Side-chain changes in a minibinder against Paenibacillus OsmC

The target was the osmotically inducible protein OsmC from Paenibacillus, and the binder was a 71-residue miniprotein. All structures and binding effects were computed rather than measured.

Target sequence: MANQKLSLNTVWYGNAKGNGIIKSENFQTQIAIPVSKGGSGEGVEPKKLLMSSAAACYLMTLTYMLEQNRIPVLGLSMDTEGNTAPNGQLSITHRPHIVLKKSEATNQDVSMAETLMRNAEENCQIGQLLVKADVQITIEGHVSFEAE

Starting binder: DAEYDALFAELVDAVVAFAERHGEIKSIDFRMKRDGAVAVRIEWEDGPRRRDLRARSLAGMRALIEELRRQ

Co-folded model of the target and the binder:
């Protein structure tokens, strides 16, 4: 029985002011040390990659839960912010925004959307790994109920 | 939290009913904050008219619901 394996290739060019590329089958991004830490700033830093993984997992989980509950979603987007405290503790805030189809949505759909946005974090595997590592994750939801 | 969830559902009902009594609804926007605060914006189709509502606690949410029902 074969194991599922994920592989990445990472190459670095030059010194601390250089950059690198991290890639796999369907993923590629340029990486660099941020200017604030003496680098070029010409690429993504590790913390933003970590935040991106958390954001993707949360939003994909939320999309799945919305579909399972037959919520009439017109649009779904999210902003994610991260902050590092002086003691090194990372905190992440997800601000998902659900737009509901007015012609199909009920008051109950608004209430359920609010509940699902809060509950999606508990079902997000990447988010739960971060919580075990003492990362604080906060959800600040946003639901719009538009008229036709 | 079950109390919050029930109260939020009641708030949604009150907001929608209030909005419908006061005109043709363009949009209603609910924002939920980490400390349990809620903000609501209602816009009607008749141009620039809108209403912004806020509650910072469960008690505030109850008060807002009662006020909306009286309007």
């Amino acid at each position: 029985m074969a194991n599922q394996k994920l592989s990445l290739n990472t190459v670095w060019y030059g010194n601390a002011k250089g950059n690198g590329i991290i890639k796999s089958e369907n993923f590629q991004t340029q990486i660099a040390i941020p200017v604030s830490k003496g680098g070029s700033g010409e690429g993504v830093e590790p913390k933003k990659l970590l935040m991106s993984s958390a954001a993707a997992c949360y939003l994909m989980t939320l999309t799945y839960m919305l579909e399972q509950n037959r919520i009439p979603v017109l649009g779904l987007s999210m902003d994610t912010e991260g902050n590092t405290a002086p003691n090194g503790q990372l905190s992440i805030t997800h601000r998902p925004h659900i737009v509901l189809k007015k012609s199909e949505a009920t008051n109950q759909d608004v209430s359920m959307a609010e509940t699902l946005m809060r509950n999606a974090e508990e079902n997000c595997q990447i988010g739960q790994l971060l919580v075990k590592a003492d990362v604080q994750i906060t959800i600040e939801g946003h639901v719009s109920f538009e008229a036709e | 939290d079950a109390e919050y969830d029930a109260l939020f559902a009641e708030l949604v009902d009150a907001v929608v009913a209030f909005a419908e009594r006061h005109g043709e609804i363009k949009s209603i926007d609910f924002r939920m904050k980490r400390d349990g605060a809620v903000a609501v914006r209602i816009e009607w189709e008749d141009g620039p008219r809108r209403r912004d509502l806020r509650a910072r606690s469960l008690a505030g949410m109850r008060a807002l619901i009662e006020e909306l029902r009286r309007q």

The site combined a target helix, running past Asn107, Val110, Glu114 and Arg118, with a strand near the target's C-terminus. The binder laid its first helix against the target helix, and its first strand made backbone hydrogen bonds with the target's Gly141, Val143, Phe145 and Ala147.

For the binder carrying V12D, the predicted association was strongly disfavored relative to the running best, the starting design. The binder's helical Val12 had rested against the target's Asn107 and Val110, whereas aspartate gave no reliable complex. Burying a charge beside a valine probably cost too much lost hydration.

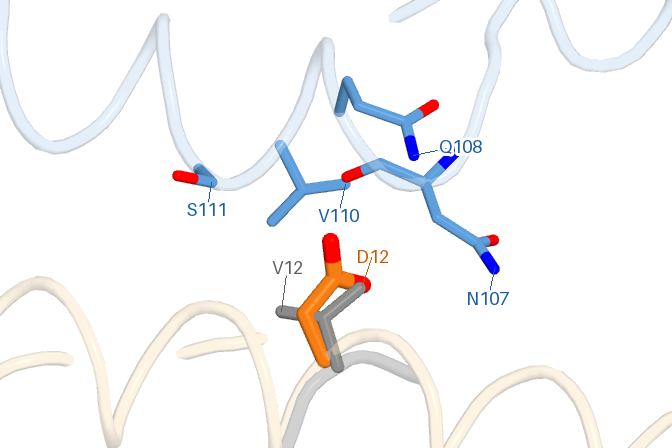
V12D beside the target's Asn107, Val110 and Ser111, with the old side chain gray, the new one orange and target residues blue. In every panel, a dashed line is a polar contact in that particular model; the text counts only contacts that most of the models share.

Binding was modelled for R34L, which hurt it badly. Arg34, in a binder loop, had leaned on the target's Thr138, and with leucine the binder could not be placed with confidence. That lone contact did not explain so large a loss.

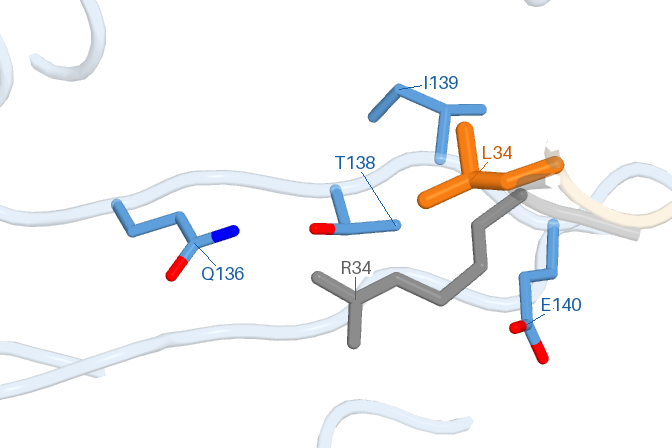
R34L with the target's Gln136, Thr138 and Glu140.

The F8T form was predicted to grip the target less tightly. The binder's helical Phe8 had covered the target's Val110, Ser111 and Glu114, but threonine only grazed Ser111, apparently too small to fill the space. The binder's Met32 also lost its backbone bond to the target's Gly141, and new contacts from binder residues Phe30 and Arg34 did not compensate.

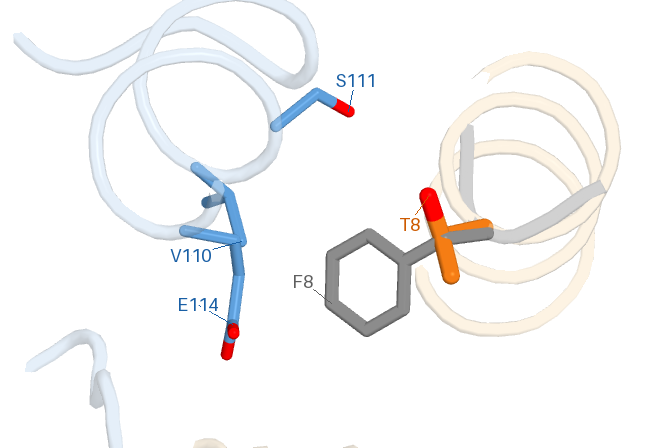
F8T with the target's Val110, Ser111 and Glu114.

With K26R+R34K, the computed association was far less favorable, and no dependable pose emerged. The binder's Lys26 had bonded through its backbone to the target's Ala147, and its Arg34 had touched the target's Thr138. Both changes kept the positive charge, so charge alone was not enough, though neither could be singled out.

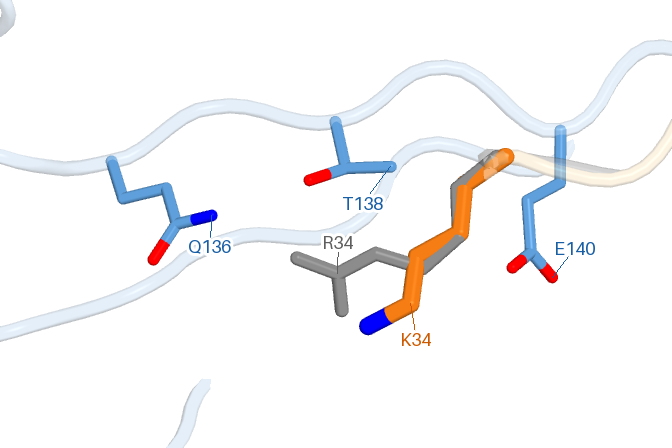
R34K with the target's Gln136, Thr138 and Glu140.

Modelling A9Y+F30H showed a large loss of binding and left the complex uncertain. The binder's helical Ala9 had only brushed the target's Ser111, while its strand residue Phe30 had lain against the target's Val110 and paired with the Val143 backbone. Tyrosine may have crowded the helices, or polar histidine may have suited the valine poorly.

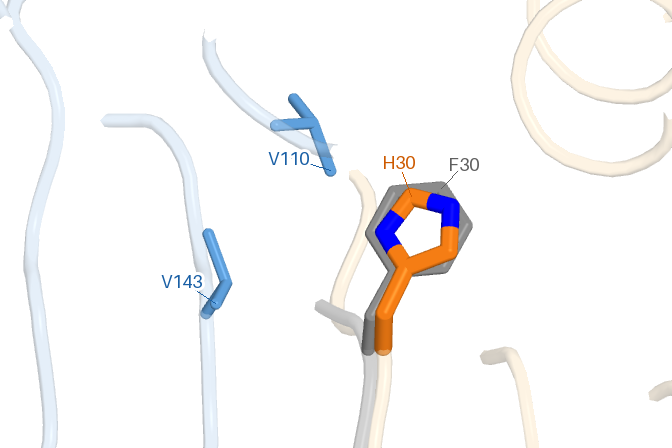
F30H with the target's Val110 and Val143.

The I28H+R31P form was expected to hold the target far more weakly and had no credible placement. On the binder's strand, Ile28 had met the target's Phe145 through backbone bonding and packing, and Arg31 had hydrogen-bonded to the target's His142. Proline distorts strands and histidine is more polar than isoleucine, so either could have been responsible.

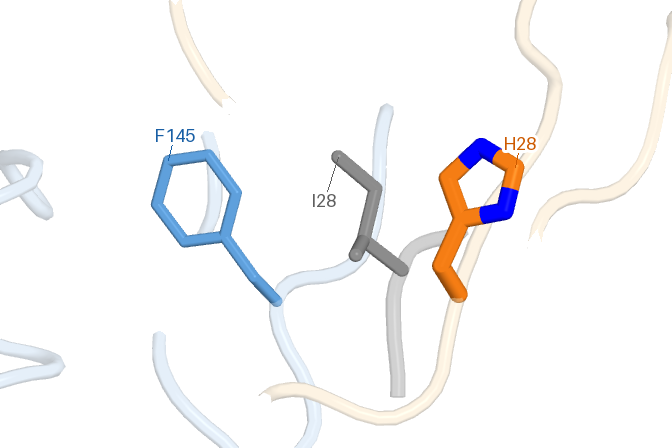
I28H beside the target's Phe145, with the variant laid onto the earlier design's pose.

For V12E, the predicted association fell far below the running best. Valine's contacts with the target's Asn107 and Val110 again gave way to an unresolved complex. Glutamate's extra reach over aspartate brought no rescue, suggesting that this spot disliked negative charge.

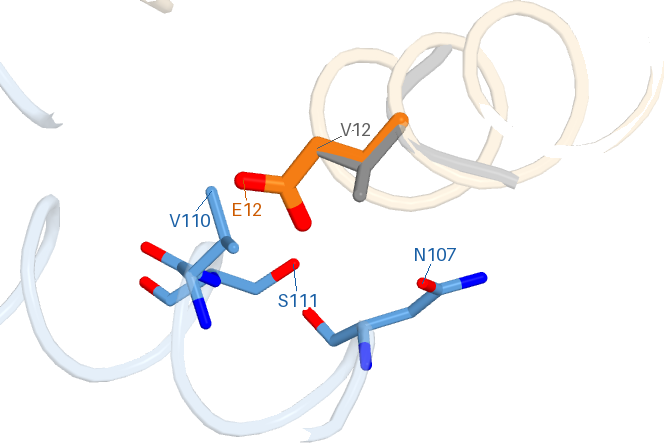
V12E near the target's Asn107, Val110 and Ser111, with the variant laid onto the earlier design's pose.

Binding was computed for F8Y, which weakened it severely. Adding just a hydroxyl to the binder's ring left no trustworthy pose. Together with the threonine result, this suggested a snug, nonpolar fit against the target's Val110, Ser111 and Glu114.

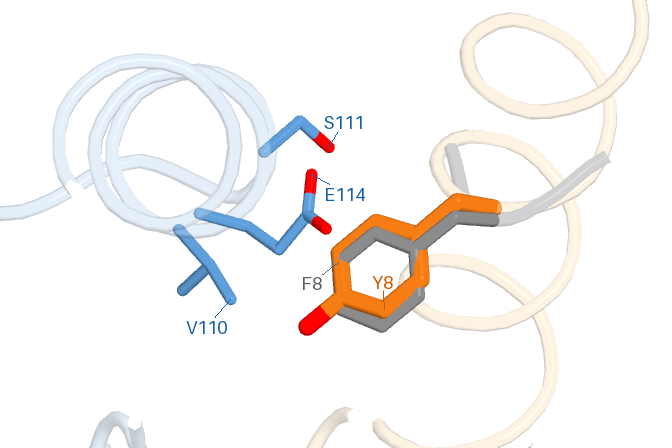
F8Y with the target's Val110, Ser111 and Glu114.

The R34A form was predicted to grip the target more tightly and became the running best. The binder's loop gave up the target's Thr138 and instead settled against Glu140, with a hydrogen bond involving the backbone. The small side chain may have let the loop approach in a way leucine had not.

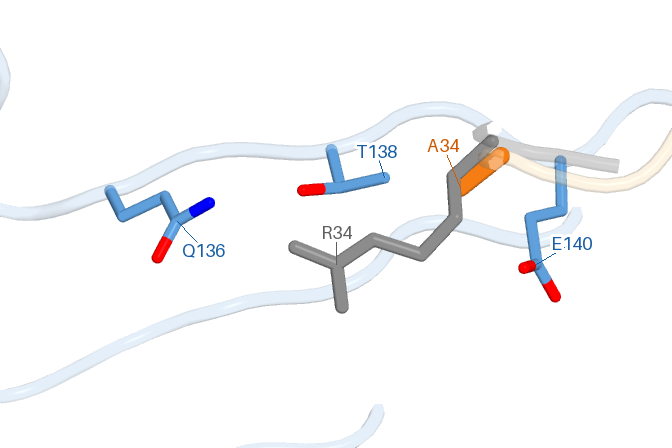
R34A with the target's Gln136, Thr138 and Glu140.

For A9F+I28L, the modelled association was disfavored relative to the new running best. The binder's Phe9 reached the target's Gln108 and Ser111, where alanine had scarcely touched Ser111, and its Leu28 kept isoleucine's backbone bond and packing with the target's Phe145. These contacts did not account for the decline, but showed that more contact need not help.

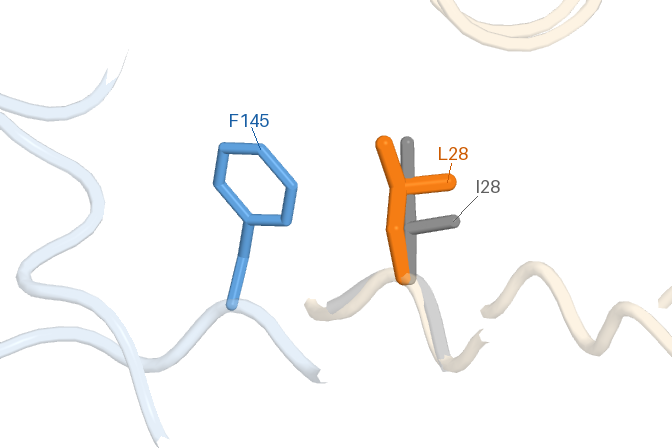
I28L beside the target's Phe145.

Binding was evaluated for I25Y+S27P, which greatly reduced it in the model. Tyr25, in a binder loop, preserved isoleucine's packing and backbone hydrogen bond with the target's Lys102. The binder's Pro27 pressed against the target's Phe145 and Glu146, where serine had just skimmed Phe145. However, the binder's Ile28 and Asp29 lost their packing with the target's Phe145 and Ser144, respectively. Proline may have bent the strand, although tyrosine could not be cleared.

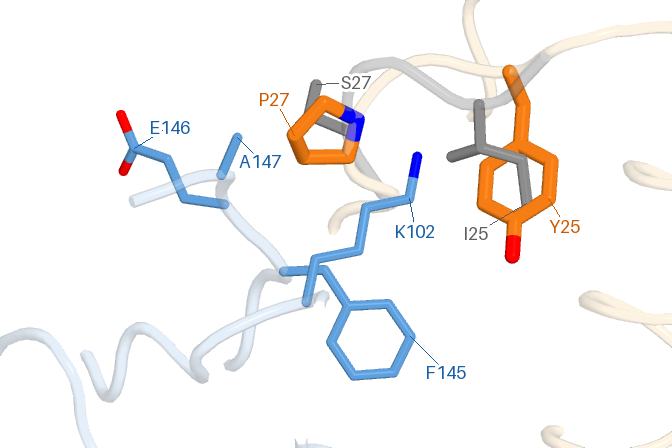
I25Y+S27P with the target's Lys102, Phe145, Glu146 and Ala147.

The D5P+A34V form had a much weaker predicted grip and no convincing pose. The binder's Asp5 had formed a salt bridge with the target's Arg118, despite lying near the like-charged Glu114, and its Ala34 had met the target's Glu140. Proline removed the bridging charge and could disturb the helix, while branched valine might have hindered the loop.

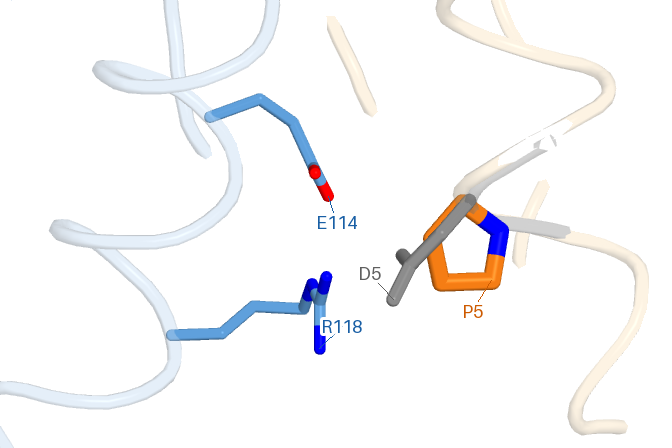
D5P near the target's Glu114 and Arg118, with the variant laid onto the earlier design's pose.

With V16Q+M32D, the computed association was heavily disfavored and the binder's position became uncertain. Its helical Val16 had touched the target's Asn107, while its Met32 had lain against the target's Glu114 and Gly141, bonding to the latter's backbone. Both changes replaced nonpolar side chains with polar ones, and aspartate plausibly repelled Glu114, but their effects were not separated.

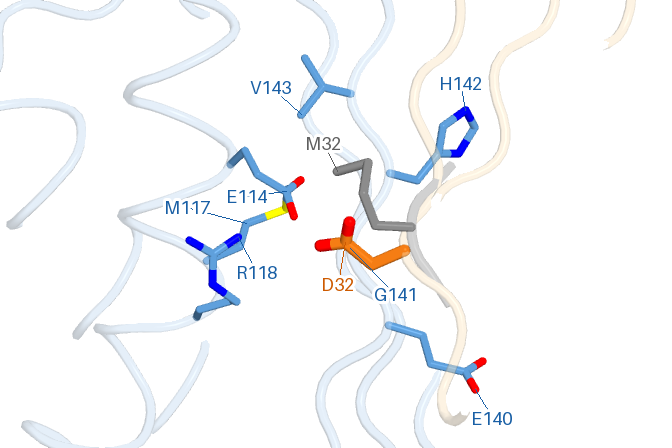
M32D with the target's Glu114, Met117, Arg118 and Gly141.

Binding was modelled for I25F, which helped it greatly, so this change joined R34A in the running best. Phenylalanine kept the packing and backbone hydrogen bond with the target's Lys102, while the binder's Asp29 stopped nestling against the target's His142. The contacts did not explain the gain, though a flat ring may have covered lysine's hydrocarbon stem better. The earlier tyrosine had come with a proline, so the rings could not be compared directly.

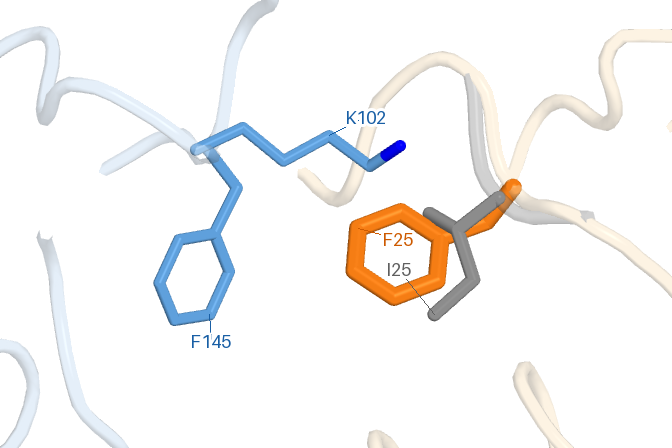
I25F with the target's Lys102 and Phe145.

The E24R+A34R form was predicted to hold the target more tightly, and both changes were carried forward. In the binder's loop, Glu24 had formed a salt bridge with the target's Lys102, whereas Arg24 found no lasting partner. The restored Arg34 kept alanine's contacts with the target's Glu140 and added a salt bridge to it, a hydrogen bond to Thr93 and packing against Thr138, despite nearing the positive Arg95. This was a richer network than arginine had made at the start, but the gain belonged to the pair.

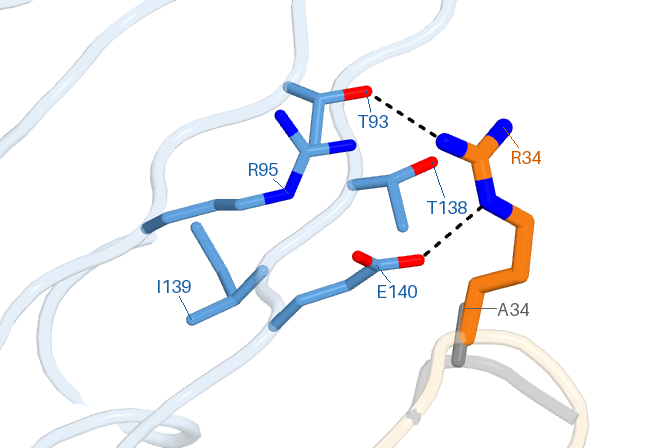
A34R with the target's Thr93, Arg95, Thr138 and Glu140.

For R34F, the predicted association was about on par with the running best, which was retained. Phenylalanine abandoned arginine's polar network and lay against the target's Glu114, Met117, Arg118, Ile139 and Gly141. The binder's Met32 also gained contact with the target's Met117, and its Lys33 with Glu140. New packing apparently offset the lost polar bonds.

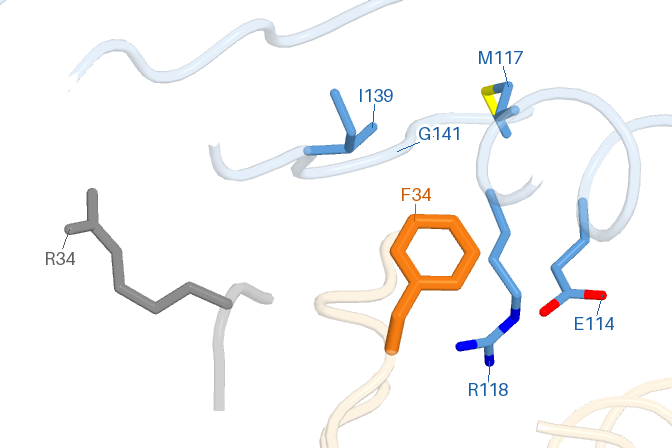
R34F with the target's Glu114, Met117, Arg118, Ile139 and Gly141, with the old binder laid onto the new pose.

The best design overall was the starting binder with E24R+I25F, position 34 having returned to arginine. It had a confidently modelled interface and was predicted to bind far better than the start.

Final binder: DAEYDALFAELVDAVVAFAERHGRFKSIDFRMKRDGAVAVRIEWEDGPRRRDLRARSLAGMRALIEELRRQ

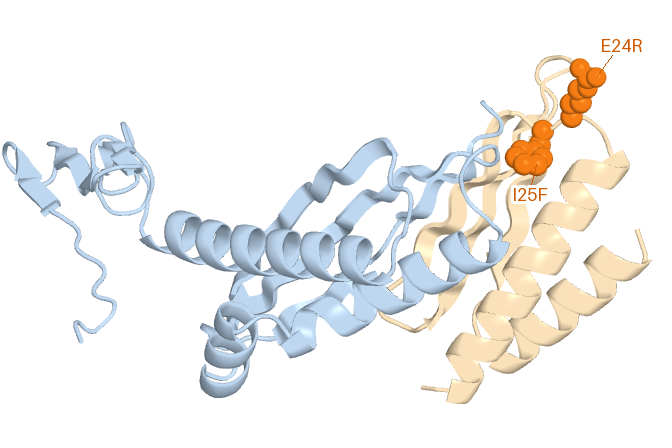
The final complex, with the target pale blue, the binder pale orange and side chains that differ from the start as orange spheres.

Against the target's helix, the predictions favored nonpolar binder side chains: phenylalanine at position 8, beside Ser111 and Glu114, and valine at 12, beside Asn107 and Val110. Polar contacts flanked them in the final model, with the binder's Asp5 meeting Arg118 and its Asp13 meeting Asn107. Along the target's strand, they favored unbroken backbone pairing through binder positions 26, 28, 30 and 32, with Ile28, Phe30 and Met32 retained, although those residues were only changed in pairs.

The clearest predicted gain came from phenylalanine at binder position 25, which finally lay against the target's Lys102 and Ala147. Position 34 depended on context, accepting alanine or arginine by the target's Glu140, or phenylalanine by Met117, but not leucine in the starting design. The predictions argued against acids at binder position 12, threonine or tyrosine at 8 and, less certainly, bulk at 9 and proline in the contacting helix or strand.